The target, a family 16 glycoside hydrolase from Algoriphagus: MKKAIVPLVFVTLAQVAFAQEFTPNLHDHNLWYVQNREPSKSTTNGIELNAGEGDGMMVLKDFDFQDGSIELDVKGEDKQGASFVGLAFNIQGEYEYETLYFRPFNFQNEARRTHAVQYTYNPDYTWDVLREKYPGKYENSLEPAPDPNDWFHLRITKISGKISVYVNNQPDPCLVVSSLSERDNGMIGLWVGNGSMGEFKNLKIVLQPTSVN

The starting design, a 93-residue minibinder: SSRIEEILRRALRILDAFADAFEEFMMKIENILQRAYYREKKRYKGKGKKIEELSRIMRAAFRILSEVREAFFEYFDEAKSKLEELLKEEEEK

This is the structural model for those sequences.
């Protein structure tokens, strides 16, 4: 009787303390809702979102992200004005979501490198609004600057509305922002901007328990 | 030749600055258009024919903006390439 009680308590405590890891298959059409793009195979385990008119997304269906991390490899182009690539998260609708995206064409350009990584909260807090109202707060350069035409590793962490962005496993984040959304959870997706293609692979999501009372 | 190099380098910097301003302007127009589109789409939720018409107009507008951007950068890339050739020739003197 004492031994049966101990296993039950141990299993319950282990489940509460356990962070959950997910590696959704990018090629399983049943997992994804696609907005304004036609995805295709990029590599054995990678997906490409083609260039098209307007922004595009590939959204993980029936998945709720609040606190945790999202990481993957991303590849854009050295194509000024037509390579905006990254993540959408806290997705509530077709144009109600936060983005974390990159402009690879700015990575190594001396005049524009401070506009390499960008946070937004659509529809009201676009890059131009944020730059005007809060210059320098929601964008930054990358150090070291990646090659605009190569893959780079992206990891974002979100804990209690604080978003930290890490590129190529650098120890320091390239950008740290507080979420502008009043909602703290929602769907996530791969994101490309107007006129932009993007390639993505090795997606891993880690969920953290959001409340320990 | 040193002065000519300086003039060519300055021209390249001015050309890059012009491209930056143009792209920033185009991106602002695109943001305004996209914001307006989704606001109107939300207003007509459940009215499929109006949403289809809105989507057609949006795609046409973005296509026009894409064509303008493409034309600009075609001329920009050509001009920049010519200046870079002139600079390289001057550096070899």
């Amino acid at each position: 009787m004492k031994k049966a009680i101990v296993p039950l308590v141990f299993v319950t405590l282990a489940q509460v303390a356990f962070a959950q890891e997910f590696t959704p298959n990018l090629h399983d059409h049943n997992l994804w809702y696609v907005q304004n793009r036609e995805p295709s195979k990029s590599t054995t385990n990678g997906i490409e979102l083609n260039a098209g008119e307007g922004d595009g997304m590939m959204v993980l269906k029936d998945f709720d992200f609040q606190d945790g991390s999202i990481e993957l490899d991303v590849k854009g182009e050295d194509k000024q004005g037509a390579s905006f690539v990254g993540l959408a998260f806290n997705i509530q609708g077709e144009y109600e979501y936060e983005t974390l995206y990159f402009r690879p064409f700015n990575f190594q350009n001396e005049a524009r490198r401070t506009h390499a990584v960008q946070y937004t909260y659509n529809p009201d807090y676009t890059w131009d609004v944020l730059r005007e109202k809060y210059p320098g707060k929601y964008e930054n350069s990358l150090e070291p600057a990646p090659d605009p035409n190569d893959w780079f590793h992206l990891r974002i962490t979100k804990i209690s509305g604080k978003i930290s962005v890490y590129v190529n496993n650098q120890p320091d984040p390239c950008l740290v922002v507080s979420s502008l959304s009043e909602r703290d959870n929602g769907m996530i997706g791969l994101w490309v901007g107007n006129g932009s293609m993007g390639e993505f692979k090795n997606l891993k999501i880690v969920l953290q328990p959001t409340s320990v009372n | 030749s040193s002065r000519i190099e300086e003039i060519l380098r300055r021209a390249l910097r001015i050309l890059d600055a012009f491209a930056d301003a143009f792209e920033e302007f185009m991106m602002k127009i695109e943001n305004i258009l996209q914001r307006a589109y989704y606001r109107e789409k939300k207003r007509y939720k459940g009215k499929g024919k109006k949403i289809e018409e809105l989507s057609r107009i949006m795609r046409a507008a973005f296509r026009i903006l894409s064509e303008v951007r493409e034309a600009f950068f075609e001329y920009f890339d050509e001009a920049k390439s010519k200046l870079e050739e002139l600079l390289k020739e001057e550096e070899e003197k």

The site on the target consisted mostly of loops, with W127, D128 and R131 presented in helical structure. Binder helix 1 ran from target R112, past F84 and W127, to E94 and Y95. Binder helix 2 met the target loops carrying E53, G54, Q80, G81 and N194.

All structures and binding effects described here were predicted, not measured. Each step made one or more replacements in the best binder so far, called the reference.

## Step 1: D20->T

Binder D20, on helix 1, rested against target R112. The binder bearing D20->T was predicted to engage the target more tightly than the starting design. Threonine kept the same contact, so a compact, uncharged side chain may have fitted better beside the arginine. This variant became the reference.

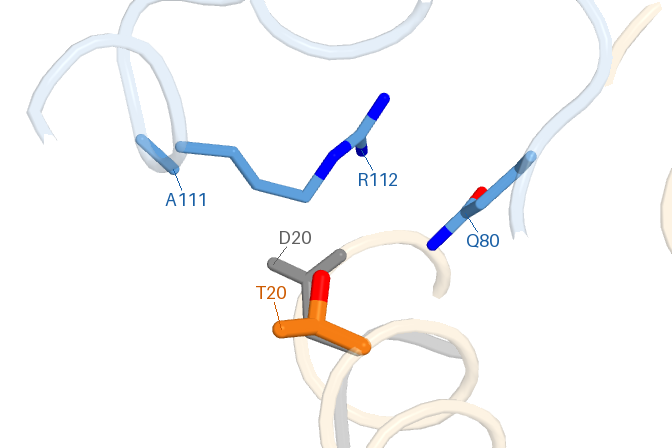
D20->T near target Q80, A111 and R112, with the old side chain gray, the new one orange and target residues blue. In every panel, a dashed line is a polar contact in that particular model; a bond that most other predictions lack is treated as absent in the text.

## Step 2: Q34->N, Y38->H and K41->V

Binder Q34 and Y38 lay against target Y95. Y38 also touched target E94, the salt-bridge partner of binder K41. Together, the replacements destabilized the modelled complex. N34 only grazed the target, H38 met target Y95 and P123, and V41 found no lasting partner. Losing both contacts with E94 was a plausible cause, and the reference stood.

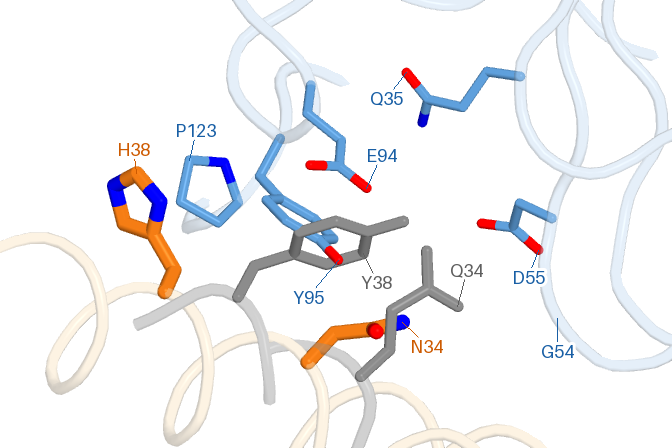
Y38->H and Q34->N near target D55, E94, Y95 and P123.

## Step 3: M27->I, R59->Y and S66->A

Binder M27 nestled against target F84 and W127, while R59 and S66 on helix 2 brushed target N36 and E53, respectively. The changes sharply decreased predicted affinity and were dropped. No reliable binding geometry emerged. Branched isoleucine may have fitted the aromatic pair poorly, but either accompanying replacement could have been responsible.

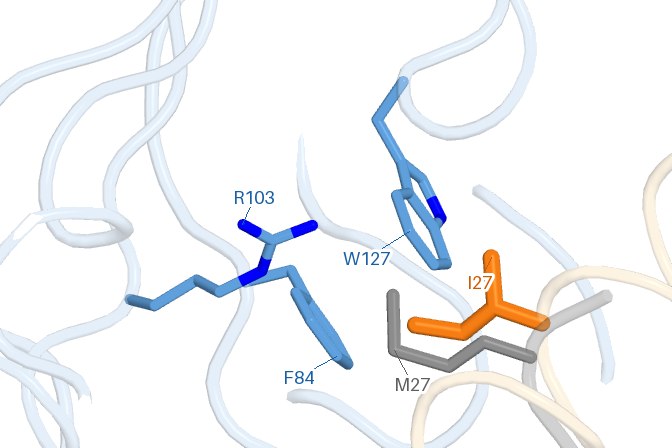
M27->I near target F84, R103 and W127.

## Step 4: N31->I, Q34->N and Y38->H

Binder N31 touched target T126 and hydrogen-bonded to D128, while binder Q34 and Y38 lay against target Y95. Computed binding strength was higher than for the reference, and all three replacements were kept.

I31 packed against target T126 and W127, N34 hydrogen-bonded to target Y95, and H38 contacted both E94 and Y95. Because step 2 shared two of these replacements, the difference probably arose from nonpolar packing by I31, retention of binder K41, or both.

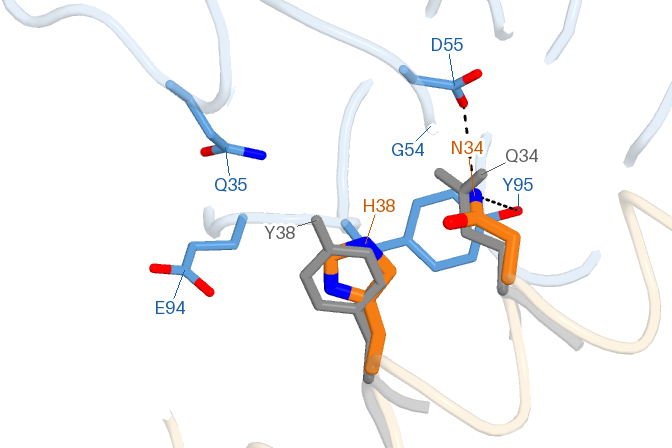
Y38->H and Q34->N near target D55, E94 and Y95.

## Step 5: E24->D

Binder E24 lay along target W127 and formed a salt bridge with R131. With E24->D, the binder was predicted to hold the target far less tightly, so glutamate stayed. Aspartate preserved both interactions and others appeared elsewhere, leaving the loss unexplained by contacts alone. A side chain one carbon shorter may have forced a less favorable fit.

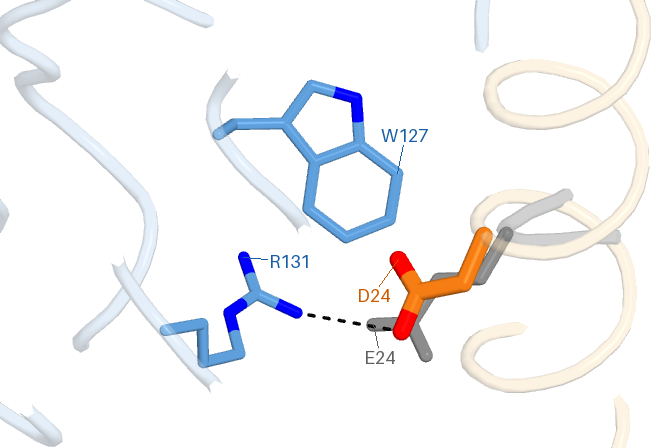
E24->D near target W127 and R131.

## Step 6: M27->Q and R63->K

Binder M27 contacted target F84 and W127, and R63 on helix 2 formed a salt bridge with target E53. The pair left the complex's predicted stability essentially unchanged and was not adopted. Q27 kept the packing and added a hydrogen bond to W127. However, K63 touched E53 without a salt bridge, and binder E23 lost its hydrogen bond to target Q80. Gains and losses may have cancelled.

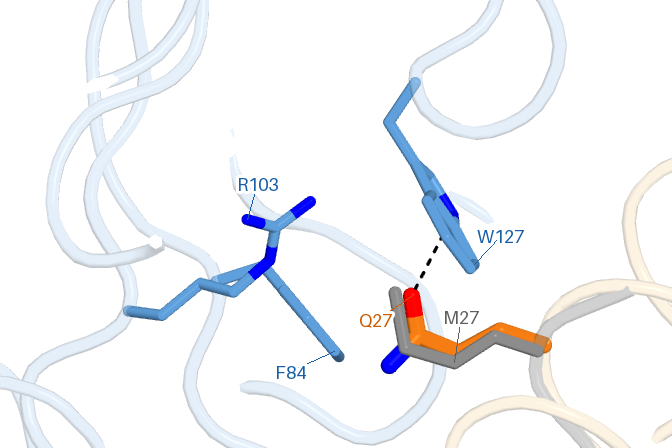
M27->Q near target F84, R103 and W127.

## Step 7: E24->Y and F62->Q

Binder E24 engaged target W127 and R131, while F62 on helix 2 covered target E53, G54 and N194. These changes greatly decreased expected affinity and were discarded. The variant could not be placed on the target with confidence. Removing a charge pair from one helix and a packing ring from the other could each have contributed.

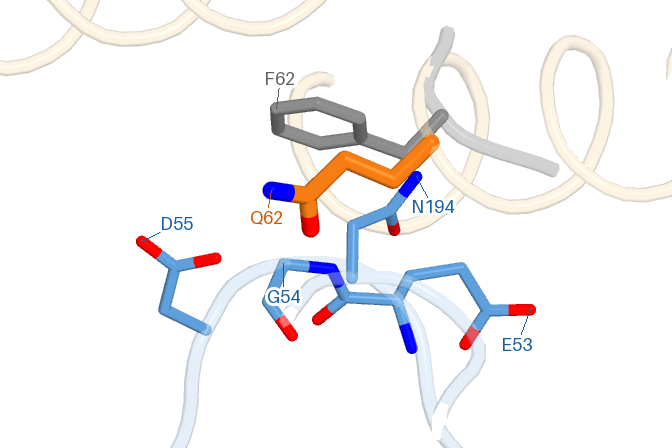
F62->Q, laid onto the earlier design's pose, near target E53, G54 and N194.

## Step 8: D16->S and R69->L

Binder D16 hydrogen-bonded to target N109 and paired with R112, while R69 on helix 2 rested on target G81. Predicted binding was weaker than for the reference, which was retained. L69 still reached G81, but S16 had no stable contact, and binder E23 lost its packing against target G81 and F105. The missing aspartate was a likely, though not isolated, cause.

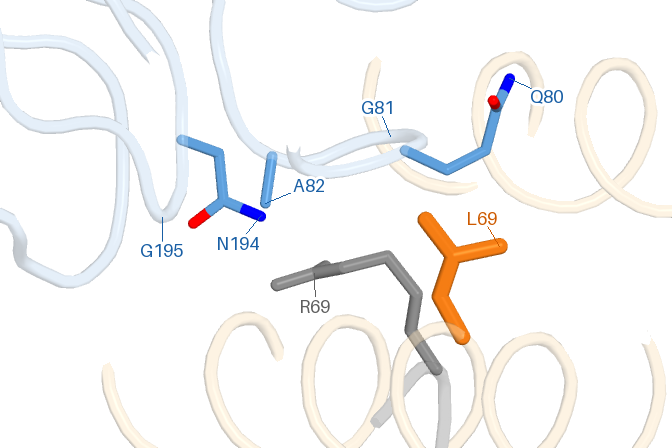
R69->L near target Q80, G81 and A82.

## Step 9: M27->Q and F76->H

Binder M27 sat against target F84 and W127, whereas F76 on helix 2 had no persistent target contact. The binder bearing both replacements engaged the target more tightly in the prediction and became the reference.

Q27 again added a hydrogen bond to W127, this time without the losses of step 6, and H76 remained off the interface. The bond may have helped, but an indirect effect of H76 could not be excluded.

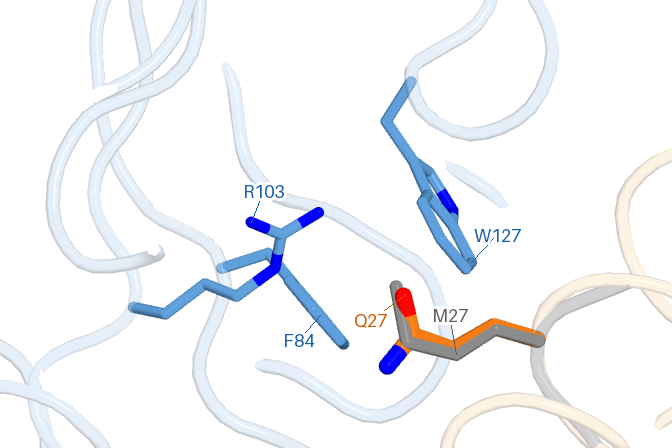
M27->Q beside target F84, R103 and W127.

## Step 10: A19->Y and T20->E

On helix 1, binder A19 skimmed target Q80 and binder T20 leaned on target R112. The replacements strongly destabilized the computed complex and were rejected. No dependable pose remained to inspect. Both side chains had grown, so crowding may have outweighed any attraction between glutamate and R112.

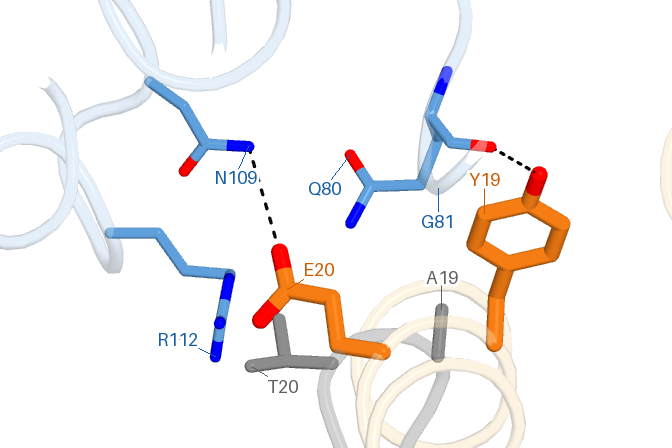
T20->E and A19->Y near target Q80, G81, N109 and R112.

## Step 11: D16->L

Binder D16, the partner of target N109 and R112, was now replaced alone. The change greatly decreased predicted affinity, and aspartate was kept. Leucine held neither partner. Binder E24 gained a salt bridge with R112, while binder E23 lost packing against target Q80. Together with step 8, this suggested that position 16 needed its carboxylate.

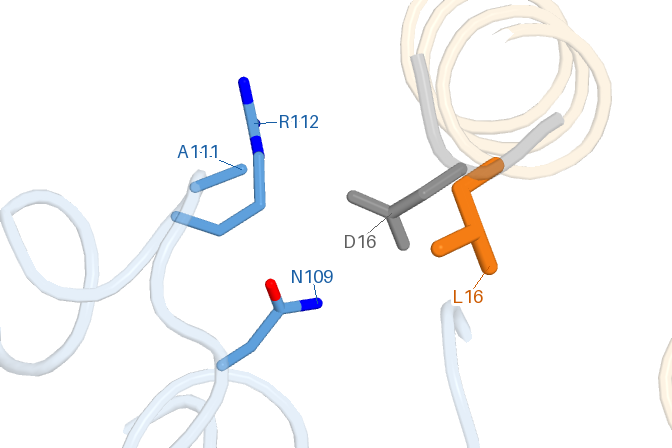
D16->L near target N109, A111 and R112.

## Step 12: S66->N

Binder S66, on helix 2, made no consistent contact with the target. Modelled binding strength for S66->N was higher than for the reference, and the replacement was carried forward. Asparagine hydrogen-bonded to target N194, and binder R59 settled against target E53. The longer amide probably spanned a gap that serine had bridged only in some variants.

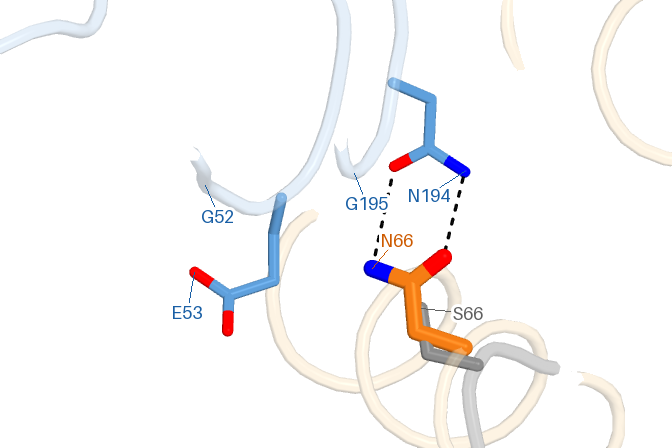
S66->N near target E53, N194 and G195.

## Step 13: E23->R

Binder E23, on helix 1, hydrogen-bonded to target Q80 and fitted against Q80, G81 and F105. The binder bearing E23->R was expected to engage the target much less tightly and was set aside. Its position on the target was uncertain. Arginine reversed the charge and added bulk near target K79 and R112, so repulsion or crowding was plausible.

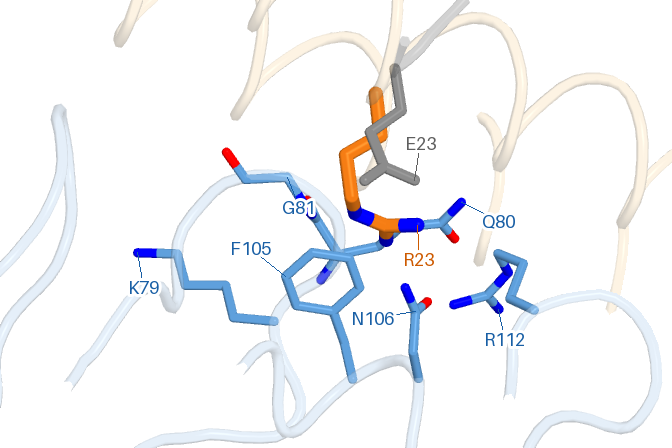
E23->R, laid onto the earlier design's pose, near target K79, Q80, G81, F105 and R112.

## Step 14: R63->K

In the current reference, binder R63 simply packed against target E53. R63->K left the modelled complex about as stable as before, and arginine stayed. Lysine made the same contact, suggesting that either long, positive side chain suited this acidic neighbor.

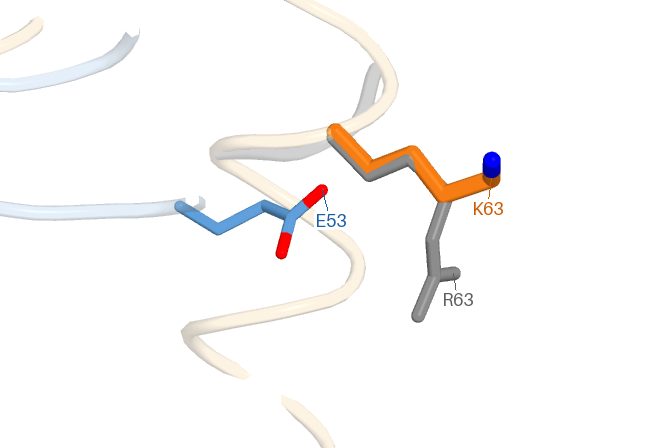
R63->K near target E53.

## Step 15: R69->Q

Binder R69 lay over target G81. The change did not appreciably alter predicted affinity and was not kept. Glutamine preserved the contact and hydrogen-bonded to the G81 backbone, while binder E23 lost packing against target Q80. Positive charge thus appeared dispensable at position 69.

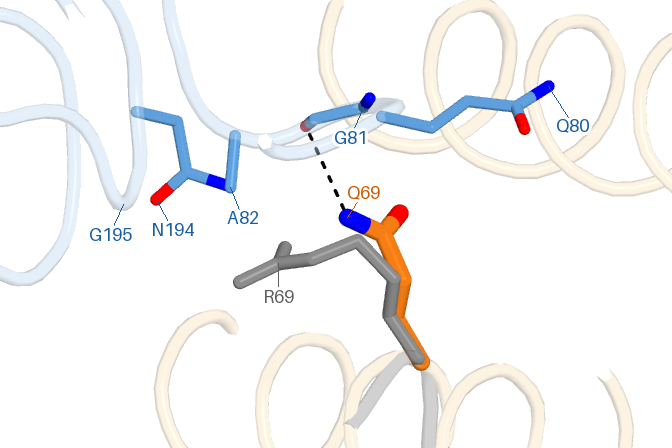
R69->Q near target Q80, G81 and A82.

## Step 16: S55->R

Binder S55, on helix 2, had no regular partner on the target. Computed binding strength for S55->R was roughly level with that of the reference, which remained in place. Arginine found no partner either, presumably because the position lay too far from the target.

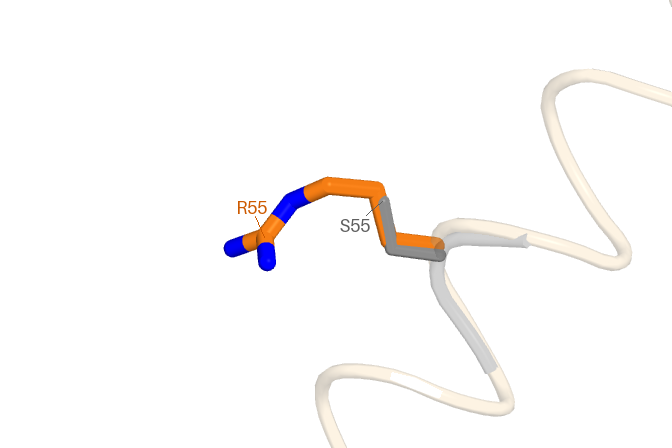
S55->R, with no target residue close enough to be drawn.

## Step 17: F62->H

Binder F62 covered target E53, G54 and N194. With F62->H, the binder was predicted to engage the target about as tightly as the reference, so phenylalanine remained. Histidine covered the same residues, although binder N34 lost its hydrogen bond to target Y95 and binder E23 its packing against target Q80. Either flat ring apparently served.

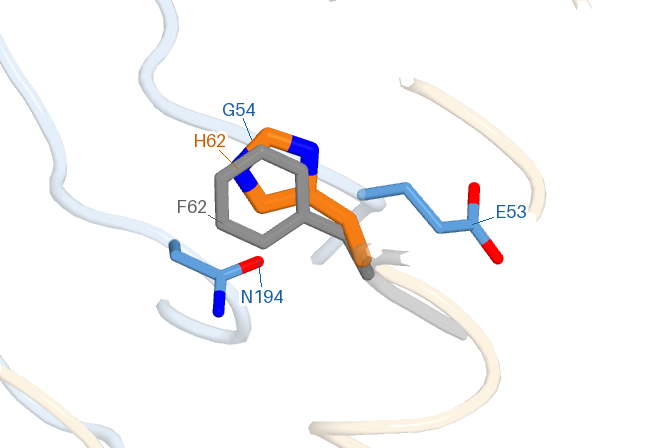
F62->H near target E53, G54 and N194.

## Step 18: K28->R

Binder K28, on helix 1, touched target W127 and D128. K28->R left predicted stability largely unchanged and was not adopted. Arginine stayed against W127 and formed a salt bridge with D128. Such bridges often add little, because both charges must give up favorable interactions with water, and that may have applied here.

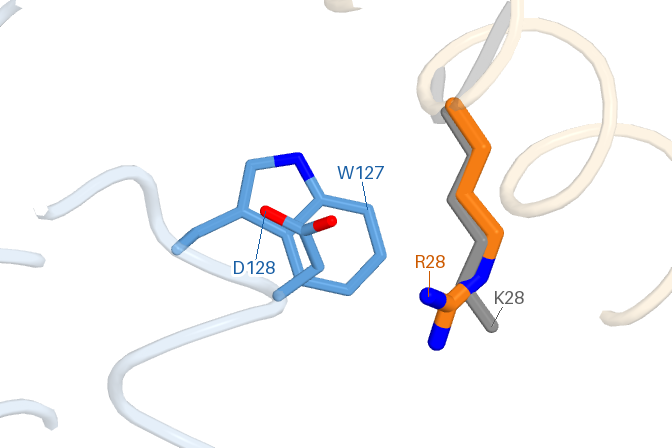
K28->R near target W127 and D128.

## The final design

The best design was the reference established in step 12: SSRIEEILRRALRILDAFATAFEEFMQKIEIILNRAYHREKKRYKGKGKKIEELSRIMRAAFRILNEVREAFFEYHDEAKSKLEELLKEEEEK

It carried D20->T, M27->Q, N31->I, Q34->N, Y38->H, S66->N and F76->H. Its interface was modelled with confidence, and its predicted binding was far better than that of the starting design.

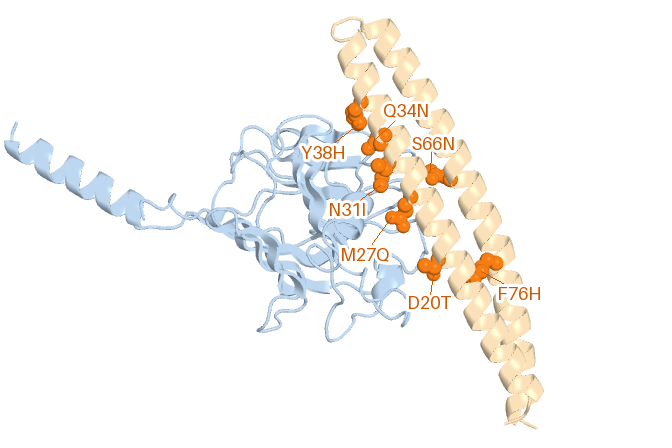
The final complex, with the target pale blue, the binder pale orange and side chains that differ from the start as orange spheres.

On helix 1, the predictions favored three acidic binder residues: D16 facing target R112, E23 against target Q80 and F105, and E24 reaching target R131. Among them, position 20 preferred compact threonine. Binder Q27 and I31 packed around target W127, while binder N34, H38 and K41 held target E94 and Y95, although these positions were changed only in combinations. Binder E30 and R35 supplied hydrogen bonds but were never varied.

On helix 2, the predictions favored asparagine at 66 for target N194. They accepted phenylalanine or histidine at 62, arginine or glutamine at 69, and lysine or arginine at 63, as at position 28 on helix 1. They argued against removing the charge of binder D16, reversing that of E23 or shortening E24, and against enlarging positions 19 and 20 together.